Fitting an antibody to an HMA domain-containing protein

How does an antibody grip a surface where long, flexible, charged side chains lie among small nonpolar patches and exposed backbone? Water already suits the polar groups, so a binder must compensate for whatever water it displaces. This is the problem posed by a site of helices and loops on an HMA domain-containing protein.

The target sequence is: MKKVFLMLTIVAFSSVVVNAQSHVGHHATTTQKAKTSSTHAMLGVQGNCDMCKARNEKAALGVKGVSSAMWEAKDQKLHVNYNASVTNLSAISKAIAKVGHDTEKDKAIPEVYKALPGCCKYKK

The starting antibody Fv is: VH: EVQLVESGGGLVQPGGSLRLSCAASGFTISSSTMHWVRQAPGKGLEWVSAILGPSSTTYYADSVKGRFTISRDNSKNTLYLQMNSLRAEDTAVYYCARMEPLDDDGSIGLSVWGQGTLVTVSS VL: DIQMTQSPSSLSASVGDRVTITCQASQDIGNYLNWYQQKPGKAPKLLIYDATSLHTGVPSRFSGSGSGTDFTFTISSLQPEDIATYYCQQDYGYPFTFGQGTKVEIK

The predicted pose of the binder on its target:
């Protein structure tokens, strides 16, 4: 359990202090707050079923920097949060395509799509 | 032309481990989904595990999940099943099988089978 | 998990008889249903895939029909070499599952 919003609970602020740093490690430095903010995005991802949901979410979560992923058949969208300094939506899209699902950005690898079980054959 | 040959079966005590091999010829193993299916003496067929080609996504029957690991070595064109924490209920003939997709959204099923290797788990 | 219930568990018939085996899935599996033949001491052999499609080299006396939850496998004229156990199997979703098998004998 966290506080915070507290998650950051300390930071009154911010802005001004930023750079003068060069000086050094003996800067008891303002610990630069880890960039904990995440980028929220939605990515079109095709699929049919709960196995597709599990596969798409697992593939997205396997990308370093992704903190949450939720795919729903109803809207055909992956809802994802990720650290934009570590990854981007294109990397997430490619990871999903590699496990056999078309996205709005990338086509599934044909041989991987063909290997999916029948419940996952969304192009049918 | 297309052939699968299992090996590595034998007698093992409960709690023991065994690694089965399935040597493939006539096709590249990484391009197909490969399966293990077992059959206890006098019983029906039971699906055990699959590794999808080429994604290498794996699936397991609940009865073996956490104890068995499917893998392949593409340089040897060989499929493996690592079996740990073996139980008497794991006694069976183990088959490897190849599943080819159709060009459309169908599948051909398990179209090529090995002849099986017997695993006996007994104290 | 998708359960496959196969009927009957065994049957005896005369050479030339029409033989029918049924398979019922616990949920709609579309056409993702395969039929296998297994002779004693041998590996299974694929006969029919996608519910109705005859695998290469399989005699035309074998056929499959159905979709959704109810499937039928038919041997139009039983031959002596058809003595075997027959299995249905779904490949709609993992884990894949087989029916219990139907042993076919000649009387």
């Amino acid at each position: 359990m966290k506080k915070v919003f507290l998650m950051l609970t300390i930071v009154a602020f911010s802005s001004v202090v930023v750079n003068a740093q060069s000086h050094v490690g003996h800067h008891a430095t303002t610990t630069q707050k880890a960039k904990t903010s995440s980028t929220h995005a939605m990515l079109g991802v095709q699929g049919n079923c709960d196995m597709c949901k599990a596969r798409n979410e697992k593939a997205a979560l396997g990308v370093k920097g992704v903190s949450s992923a939720m795919w729903e058949a109803k809207d055909q969208k992956l809802h994802v949060n990720y650290n934009a300094s570590v990854t981007n939506l294109s990397a997430i899209s490619k990871a999903i395509a590699k496990v056999g699902h078309d996205t709005e950005k990338d086509k599934a690898i044909p041989e991987v799509y063909k290997a999916l079980p029948g419940c996952c054959k969304y192009k049918k | 032309e297309v052939q699968l040959v299992e090996s590595g079966g034998g007698l093992v005590q409960p709690g023991g481990s065994l690694r089965l091999s399935c040597a493939a010829s006539g096709f590249t193993i990484s391009s197909s989904t490969m399966h293990w299916v077992r059959q206890a003496p006098g019983k029906g067929l039971e699906w055990v595990s699959a590794i999808l080609g080429p994604s290498s996504t794996t699936y397991y029957a609940d009865s073996v999940k956490g104890r068995f690991t499917i893998s392949r070595d593409n340089s040897k064109n060989t499929l493996y099943l690592q079996m740990n924490s073996l139980r008497a209920e794991d006694t069976a003939v183990y088959y490897c099988a190849r599943m080819e997709p159709l060009d459309d959204d169908g599948s051909i099923g398990l179209s090529v089978w090995g002849q099986g290797t017997l695993v006996t788990v007994s104290s | 998990d998708i359960q496959m219930t196969q009927s009957p568990s065994s049957l005896s018939a005369s050479v030339g008889d029409r033989v029918t085996i049924t398979c019922q899935a616990s949920q709609d599996i579309g056409n993702y249903l395969n039929w296998y033949q297994q002779k004693p001491g041998k590996a299974p052999k694929l006969l029919i895939y996608d519910a109705t499609s005859l695998h290469t080299g399989v005699p035309s006396r074998f056929s499959g029909s159905g979709s959704g939850t109810d499937f039928t496998f038919t041997i139009s004229s039983l031959q002596p070499e058809d003595i075997a156990t027959y299995y249905c199997q779904q490949d709609y979703g993992y884990p894949f599952t087989f029916g219990q098998g139907t042993k076919v004998e000649i009387k």

Nothing here is measured: the complexes are predicted, and every effect on binding is computed from them. Numbering runs sequentially along each chain. Binder residues carry VH or VL, and unprefixed residues belong to the target. Each round modifies the current lead, which at first is the starting design.

What happens with VH L102->F, which enlarges a CDR-H3 leucine that only grazes K114? The replacement is predicted to impair binding and is dropped. The complex cannot be modelled reliably, so there are no contacts to explain why.

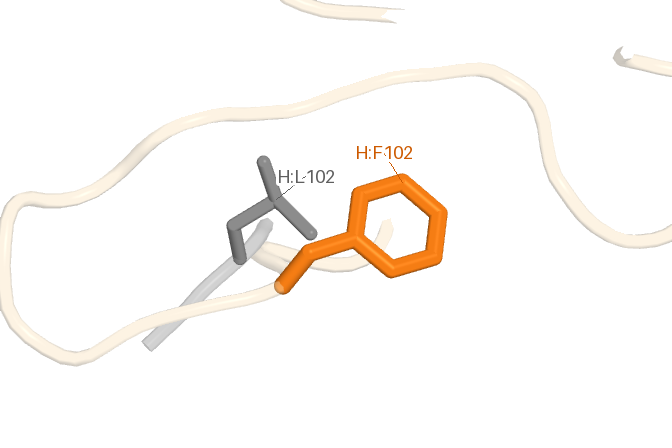
VH L102->F has no target residue near enough to draw; close-ups show the old side chain in gray, the new one in orange and target residues in blue. In every panel, a dashed line is a polar contact in that particular model; a bond that most other predictions lack is treated as absent in the text.

How does VH Y59->W fare, given that this CDR-H2 tyrosine rests against M51 and hydrogen-bonds to R55? It underperforms badly in silico, and the tyrosine stays. No dependable pose emerges. Tryptophan is bulkier and lacks the hydroxyl, so it may be unable to serve both target residues at once.

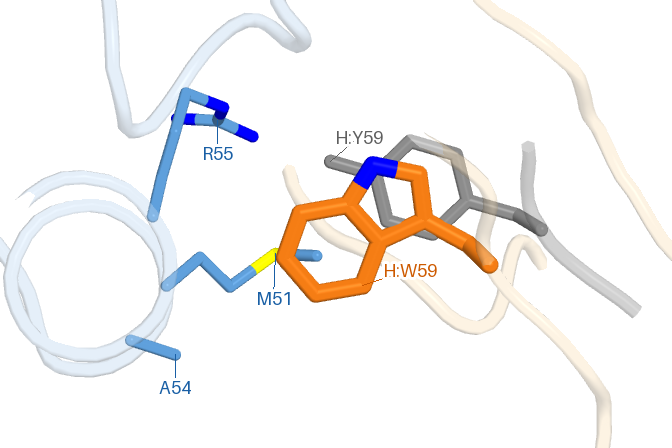
VH Y59->W is shown with M51, A54 and R55.

What about VH T57->E, at a CDR-H2 threonine with no consistent target contact? By the model, this design is far more likely to bind, and it becomes the current lead. The glutamate lies along R55 and forms a salt bridge with it. Elsewhere, VH D105 loses its packing against Y113 and a backbone hydrogen bond to K121. Pairing an arginine with a carboxylate from a previously idle position apparently outweighs those losses.

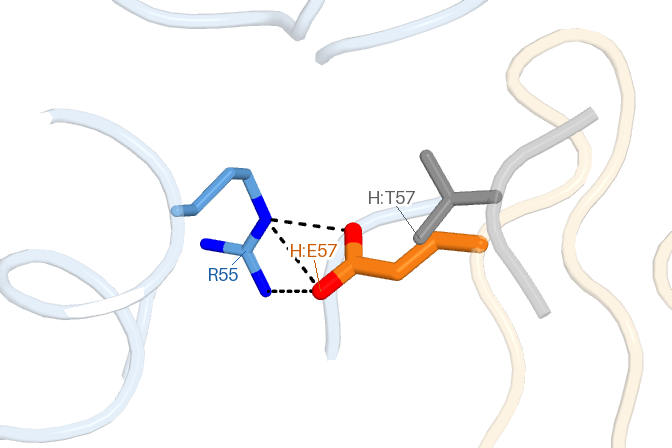
VH T57->E is shown with R55.

What does VH E57->N do, putting a neutral amide in place of the carboxylate paired with R55? It is predicted to impair binding sharply, so glutamate remains. The asparagine merely brushes R55 and V99, although VH L52 picks up contact with A115. Shorter and uncharged, it probably offers the arginine too little.

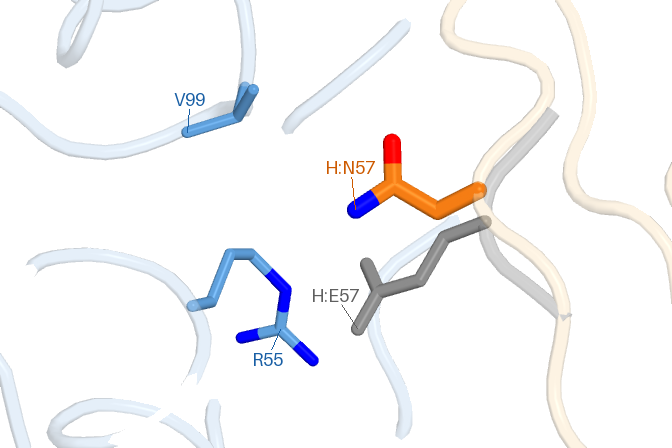
VH E57->N appears beside R55 and V99.

The same glutamate also packs against R55, so how does the nonpolar replacement VH E57->I compare? It underperforms in silico and is set aside. Isoleucine packs against R55 and V99, while VH D105 gains packing and a backbone hydrogen bond with K121. These contacts seem not to repay the missing salt bridge, which suggests that charge matters here.

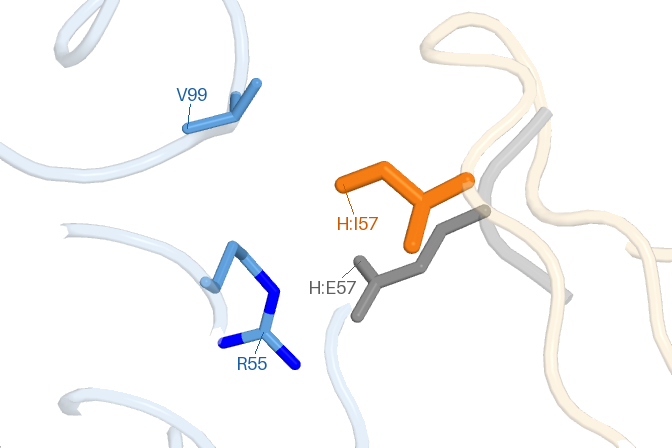
VH E57->I appears beside R55 and V99.

What follows from VH Y59->F/VL Y32->R/VL D91->G/VL Y94->W? In the current lead, VH Y59 meets M51 and R55, VL Y32 touches G118 and hydrogen-bonds to K124, VL D91 bonds backbone to backbone with G118, and VL Y94 covers M51 and P117. The model finds the combination far less likely to bind, and it is discarded. Without a trustworthy pose, no single replacement can be blamed, though an arginine near the target's lysines could be repelled.

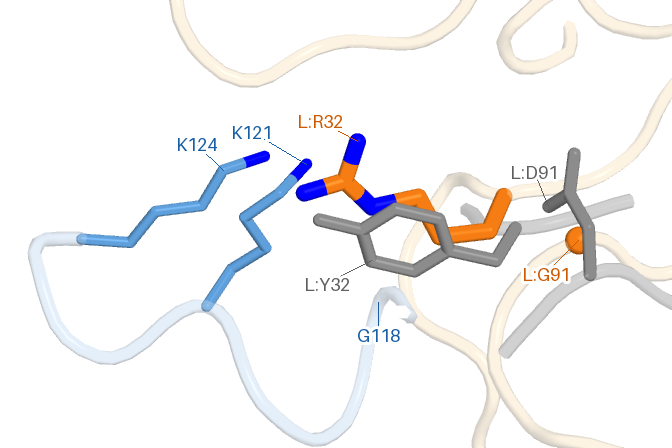
VL Y32->R/VL D91->G is drawn with G118, K121 and K124.

How does the complex respond to VH S55->K/VH E57->D/VL Y32->F/VL Y92->I? Beforehand, VH S55 grazes V112, VH E57 pairs with R55, VL Y32 meets G118 and K124, and VL Y92 holds G118 and C119 through packing and backbone hydrogen bonds. A large impairment of binding is predicted, leaving the current lead in place. The pose is too uncertain to interpret. A shorter acid and an added positive charge near R55 are plausible liabilities, but neither is tested alone.

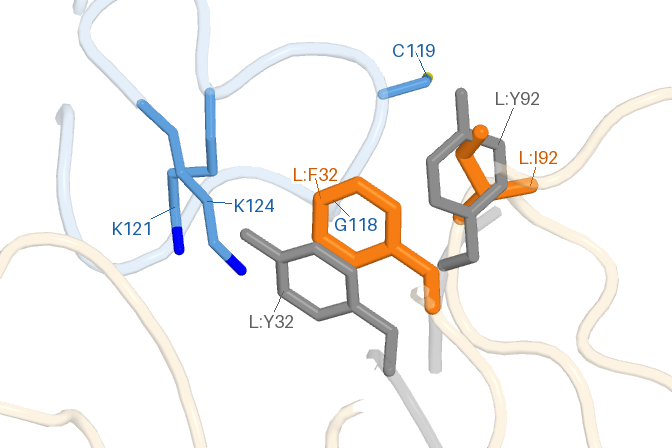
VL Y92->I/VL Y32->F is drawn with G118, C119, K121 and K124.

What comes of VH E57->I/VH P101->W/VH G106->P/VL Y92->M? The old residues respectively pair with R55, rest on K114, skim K121 and hold G118 and C119. This design underperforms severely in silico and is not kept. It yields no reliable structure. The isoleucine is already unfavorable by itself, and the shares of the other replacements cannot be separated.

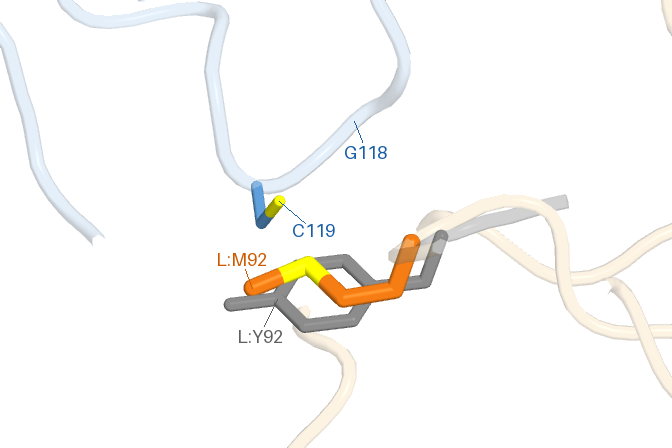
VL Y92->M is shown with G118 and C119.

What is the effect of VH P101->I, which exchanges the CDR-H3 proline lying against K114 for a branched side chain? It is predicted to improve binding and joins VH E57 in the current lead. Isoleucine spans E111, K114 and A115. VH M99 now meets A115, VL F96 meets P117, and VH G106 makes a backbone hydrogen bond to K121, while VH P54 leaves E111 and VL Y32 loses its bond to K124. Isoleucine probably covers the helix's nonpolar atoms more fully, and removing proline's ring may let the loop settle differently.

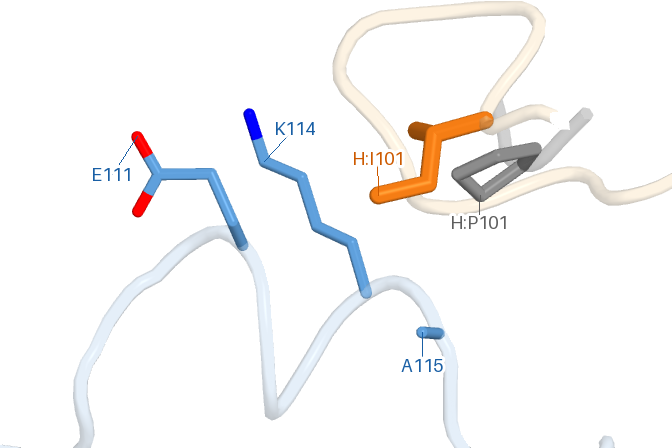
VH P101->I is shown with E111, K114 and A115.

Where does VH S55->I/VH D104->E/VH D105->E/VL D91->N take the design? At this point VH S55 rests on V99, VH D104 and VH D105 lightly touch K114 and K124 respectively, and VL D91 bonds to the G118 backbone. The combination outperforms the current lead in silico, and all four replacements are carried forward. VH I55 covers V99 and V112, and VH E104 forms a salt bridge with K114, while VH E105 and VL N91 behave like their predecessors. VL D50 gains a salt bridge with K124, though VH E57 no longer packs against R55, nor VH Y59 against M51. Better coverage of the valines and a longer reach to lysine are likely contributors, but the credit belongs to the group.

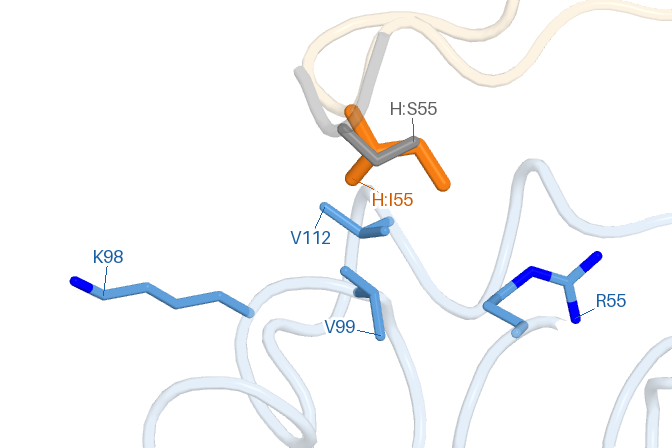
VH S55->I appears among R55, K98, V99 and V112.

What should we expect from VH I55->V/VH I101->H/VH G106->Y/VL D50->E? These positions supply the contact with both valines, the packing across E111, K114 and A115, the bond to K121 and the salt bridge with K124. By the model, binding becomes much less likely, and the set is rejected. VH V55 reaches only V112. VH H101 keeps K114 and A115 and bonds to the K114 backbone, but loses E111. VH Y106 only grazes K124, and VL E50 has no lasting partner. Some CDR-H2 packing returns, but the scattered losses seem to outweigh it.

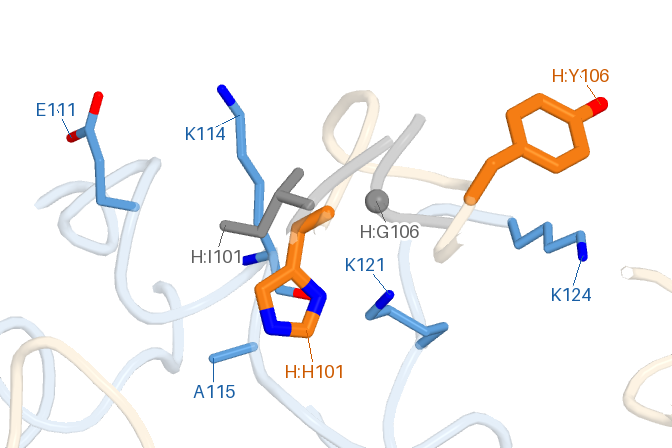
VH I101->H/VH G106->Y is drawn with E111, K114, A115, K121 and K124.

How about VH I101->F/VH E104->N/VH E105->D/VL Y92->H? The outgoing residues respectively cover E111, K114 and A115, pair with K114, brush K124 and hold G118 and C119. The round is predicted to impair binding, so the current lead stands. VH F101 misses E111, VH N104 disengages, and VL H92 keeps its backbone bonds but packs only against C119. VH D105 gains contacts with Y113, K121, K123 and K124, and VH D103 takes over the salt bridge with K114. However, VH M99, VH G106 and VL D50 lose their partners, so the new contacts may come at the expense of more useful ones.

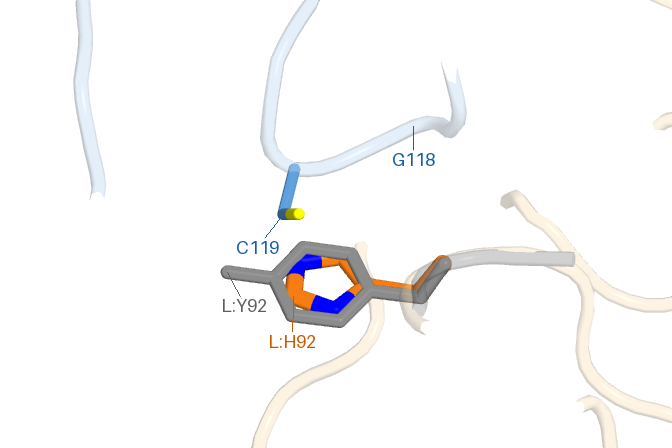
VL Y92->H is shown with G118 and C119.

What results from VH T33->A/VL Y32->F/VL D50->Y/VL Y92->I? VH T33 skims A115, VL Y32 lies against G118 and K121, VL D50 pairs with K124, and VL Y92 holds G118 and C119. The variant is less likely to bind, by the model, and is dropped. VL F32 and VL I92 preserve their positions' contacts, and VH E104 adds a backbone hydrogen bond to K114, but VH A33 and VL Y50 make no steady contact. The lost K124 salt bridge is a reasonable suspect, though it is not isolated.

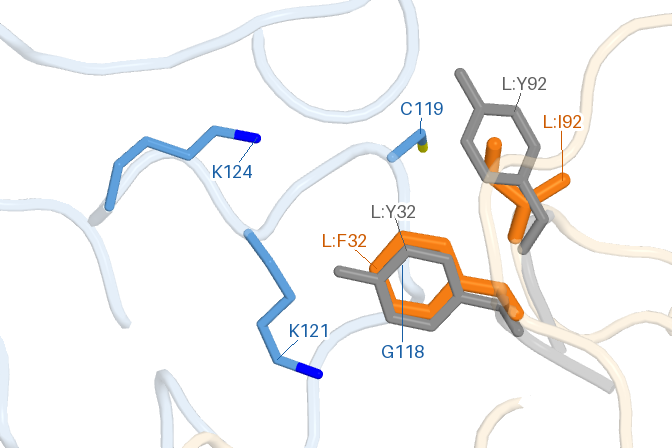
VL Y92->I/VL Y32->F appears with G118, C119, K121 and K124.

How does VL N31->T play out, at a CDR-L1 asparagine with no regular partner? Predicted binding is about the same, and the asparagine is retained. Threonine just reaches K124, presumably too lightly to matter.

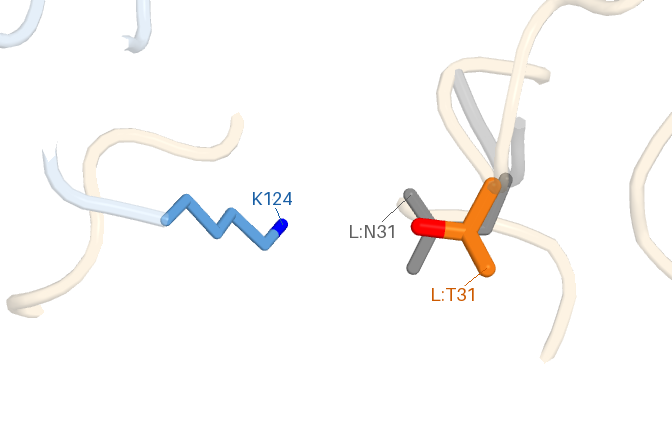
VL N31->T is shown with K124.

What does the model make of VH E105->Y/VH G106->R/VH I108->V/VL Y92->F? VH E105 brushes K124, VH G106 bonds to K121, VH I108 skims K114, A115 and L116, and VL Y92 holds G118 and C119. The set underperforms in silico and is not adopted. VH Y105 packs against K123 and K124, and VL F92 keeps the tyrosine's contacts, but VH R106 and VH V108 engage nothing consistently. Despite some new packing elsewhere, VH M99 loses A115, VH I101 loses E111 and VL D50 loses K124. A shift in CDR-H3, perhaps from replacing its glycine, could account for this.

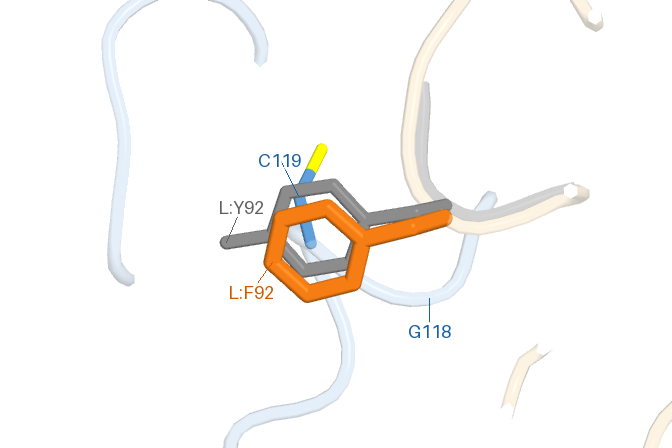
VL Y92->F is drawn with G118 and C119.

With VH E57 now holding R55 through the salt bridge alone, what does the reversal VH E57->T do? It is predicted to impair binding, and glutamate stays. Threonine again finds no stable contact, although VH Y59 returns to M51. The charge pair thus appears valuable even without the accompanying packing.

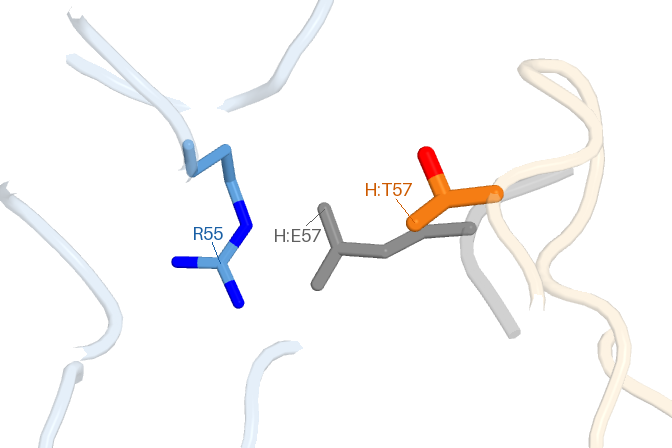
VH E57->T is shown with R55.

What happens with VH S32->N, at a CDR-H1 serine that does not steadily touch the target? The design performs about as well as the current lead in silico, and the serine is kept. VH Y59 regains contact with M51, but the asparagine has no partner either, which probably explains the indifference.

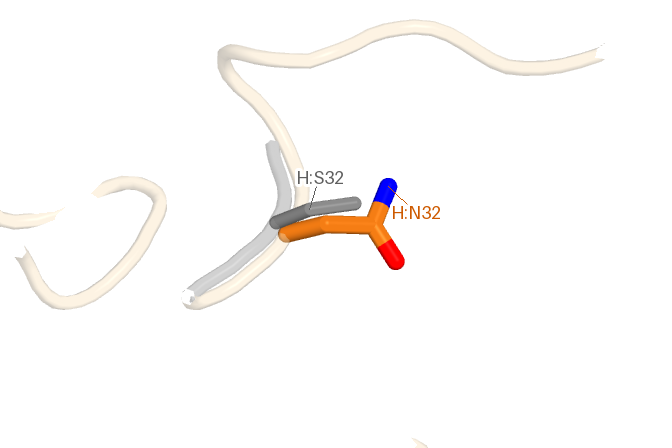
VH S32->N is shown with no target residue close enough to draw.

The best design overall comes from the tenth round and carries VH S55->I/VH T57->E/VH P101->I/VH D104->E/VH D105->E/VL D91->N. It far outperforms the starting antibody in silico, and its interface is predicted with confidence.

Its sequence is: VH: EVQLVESGGGLVQPGGSLRLSCAASGFTISSSTMHWVRQAPGKGLEWVSAILGPISETYYADSVKGRFTISRDNSKNTLYLQMNSLRAEDTAVYYCARMEILDEEGSIGLSVWGQGTLVTVSS VL: DIQMTQSPSSLSASVGDRVTITCQASQDIGNYLNWYQQKPGKAPKLLIYDATSLHTGVPSRFSGSGSGTDFTFTISSLQPEDIATYYCQQNYGYPFTFGQGTKVEIK

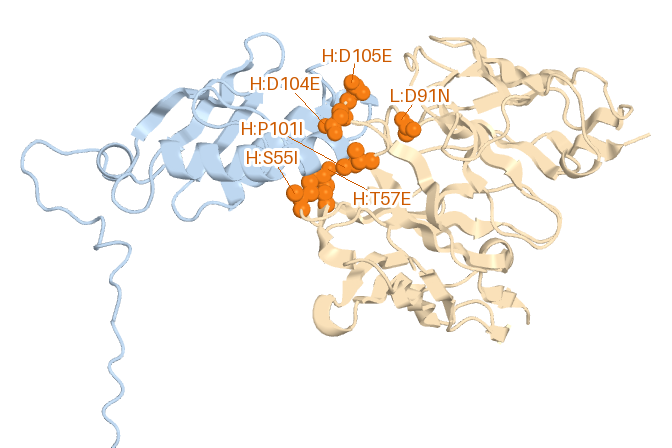
The whole final complex shows the target in pale blue and the binder in pale orange, with side chains that differ from the start as orange spheres.

For this target, the predictions favor acids that reach its basic side chains. The clearest case is glutamate at VH 57 opposite R55, where threonine, asparagine and isoleucine all do worse. VH E104 opposite K114 and VL D50 opposite K124 fit the same pattern, though their evidence comes from grouped replacements. Between the charges, the predictions favor branched nonpolar side chains: isoleucine at VH 101 over E111, K114 and A115 and, less certainly, at VH 55 over V99 and V112.

The favored interface also keeps VH Y59 hydrogen-bonded to R55 and VH G106 to K121. The backbone of VL 91 and VL 92 pairs with that of G118 and C119, while the rings of VL Y32, VL Y92, VL Y94 and VL F96 cover the surface around P117 and G118. The predictions argue against tryptophan at VH 59, phenylalanine at VH 102 and giving up the R55 salt bridge for packing. They also counsel caution with new positive charges or replacements of VH G106, which appear only in combinations that underperform.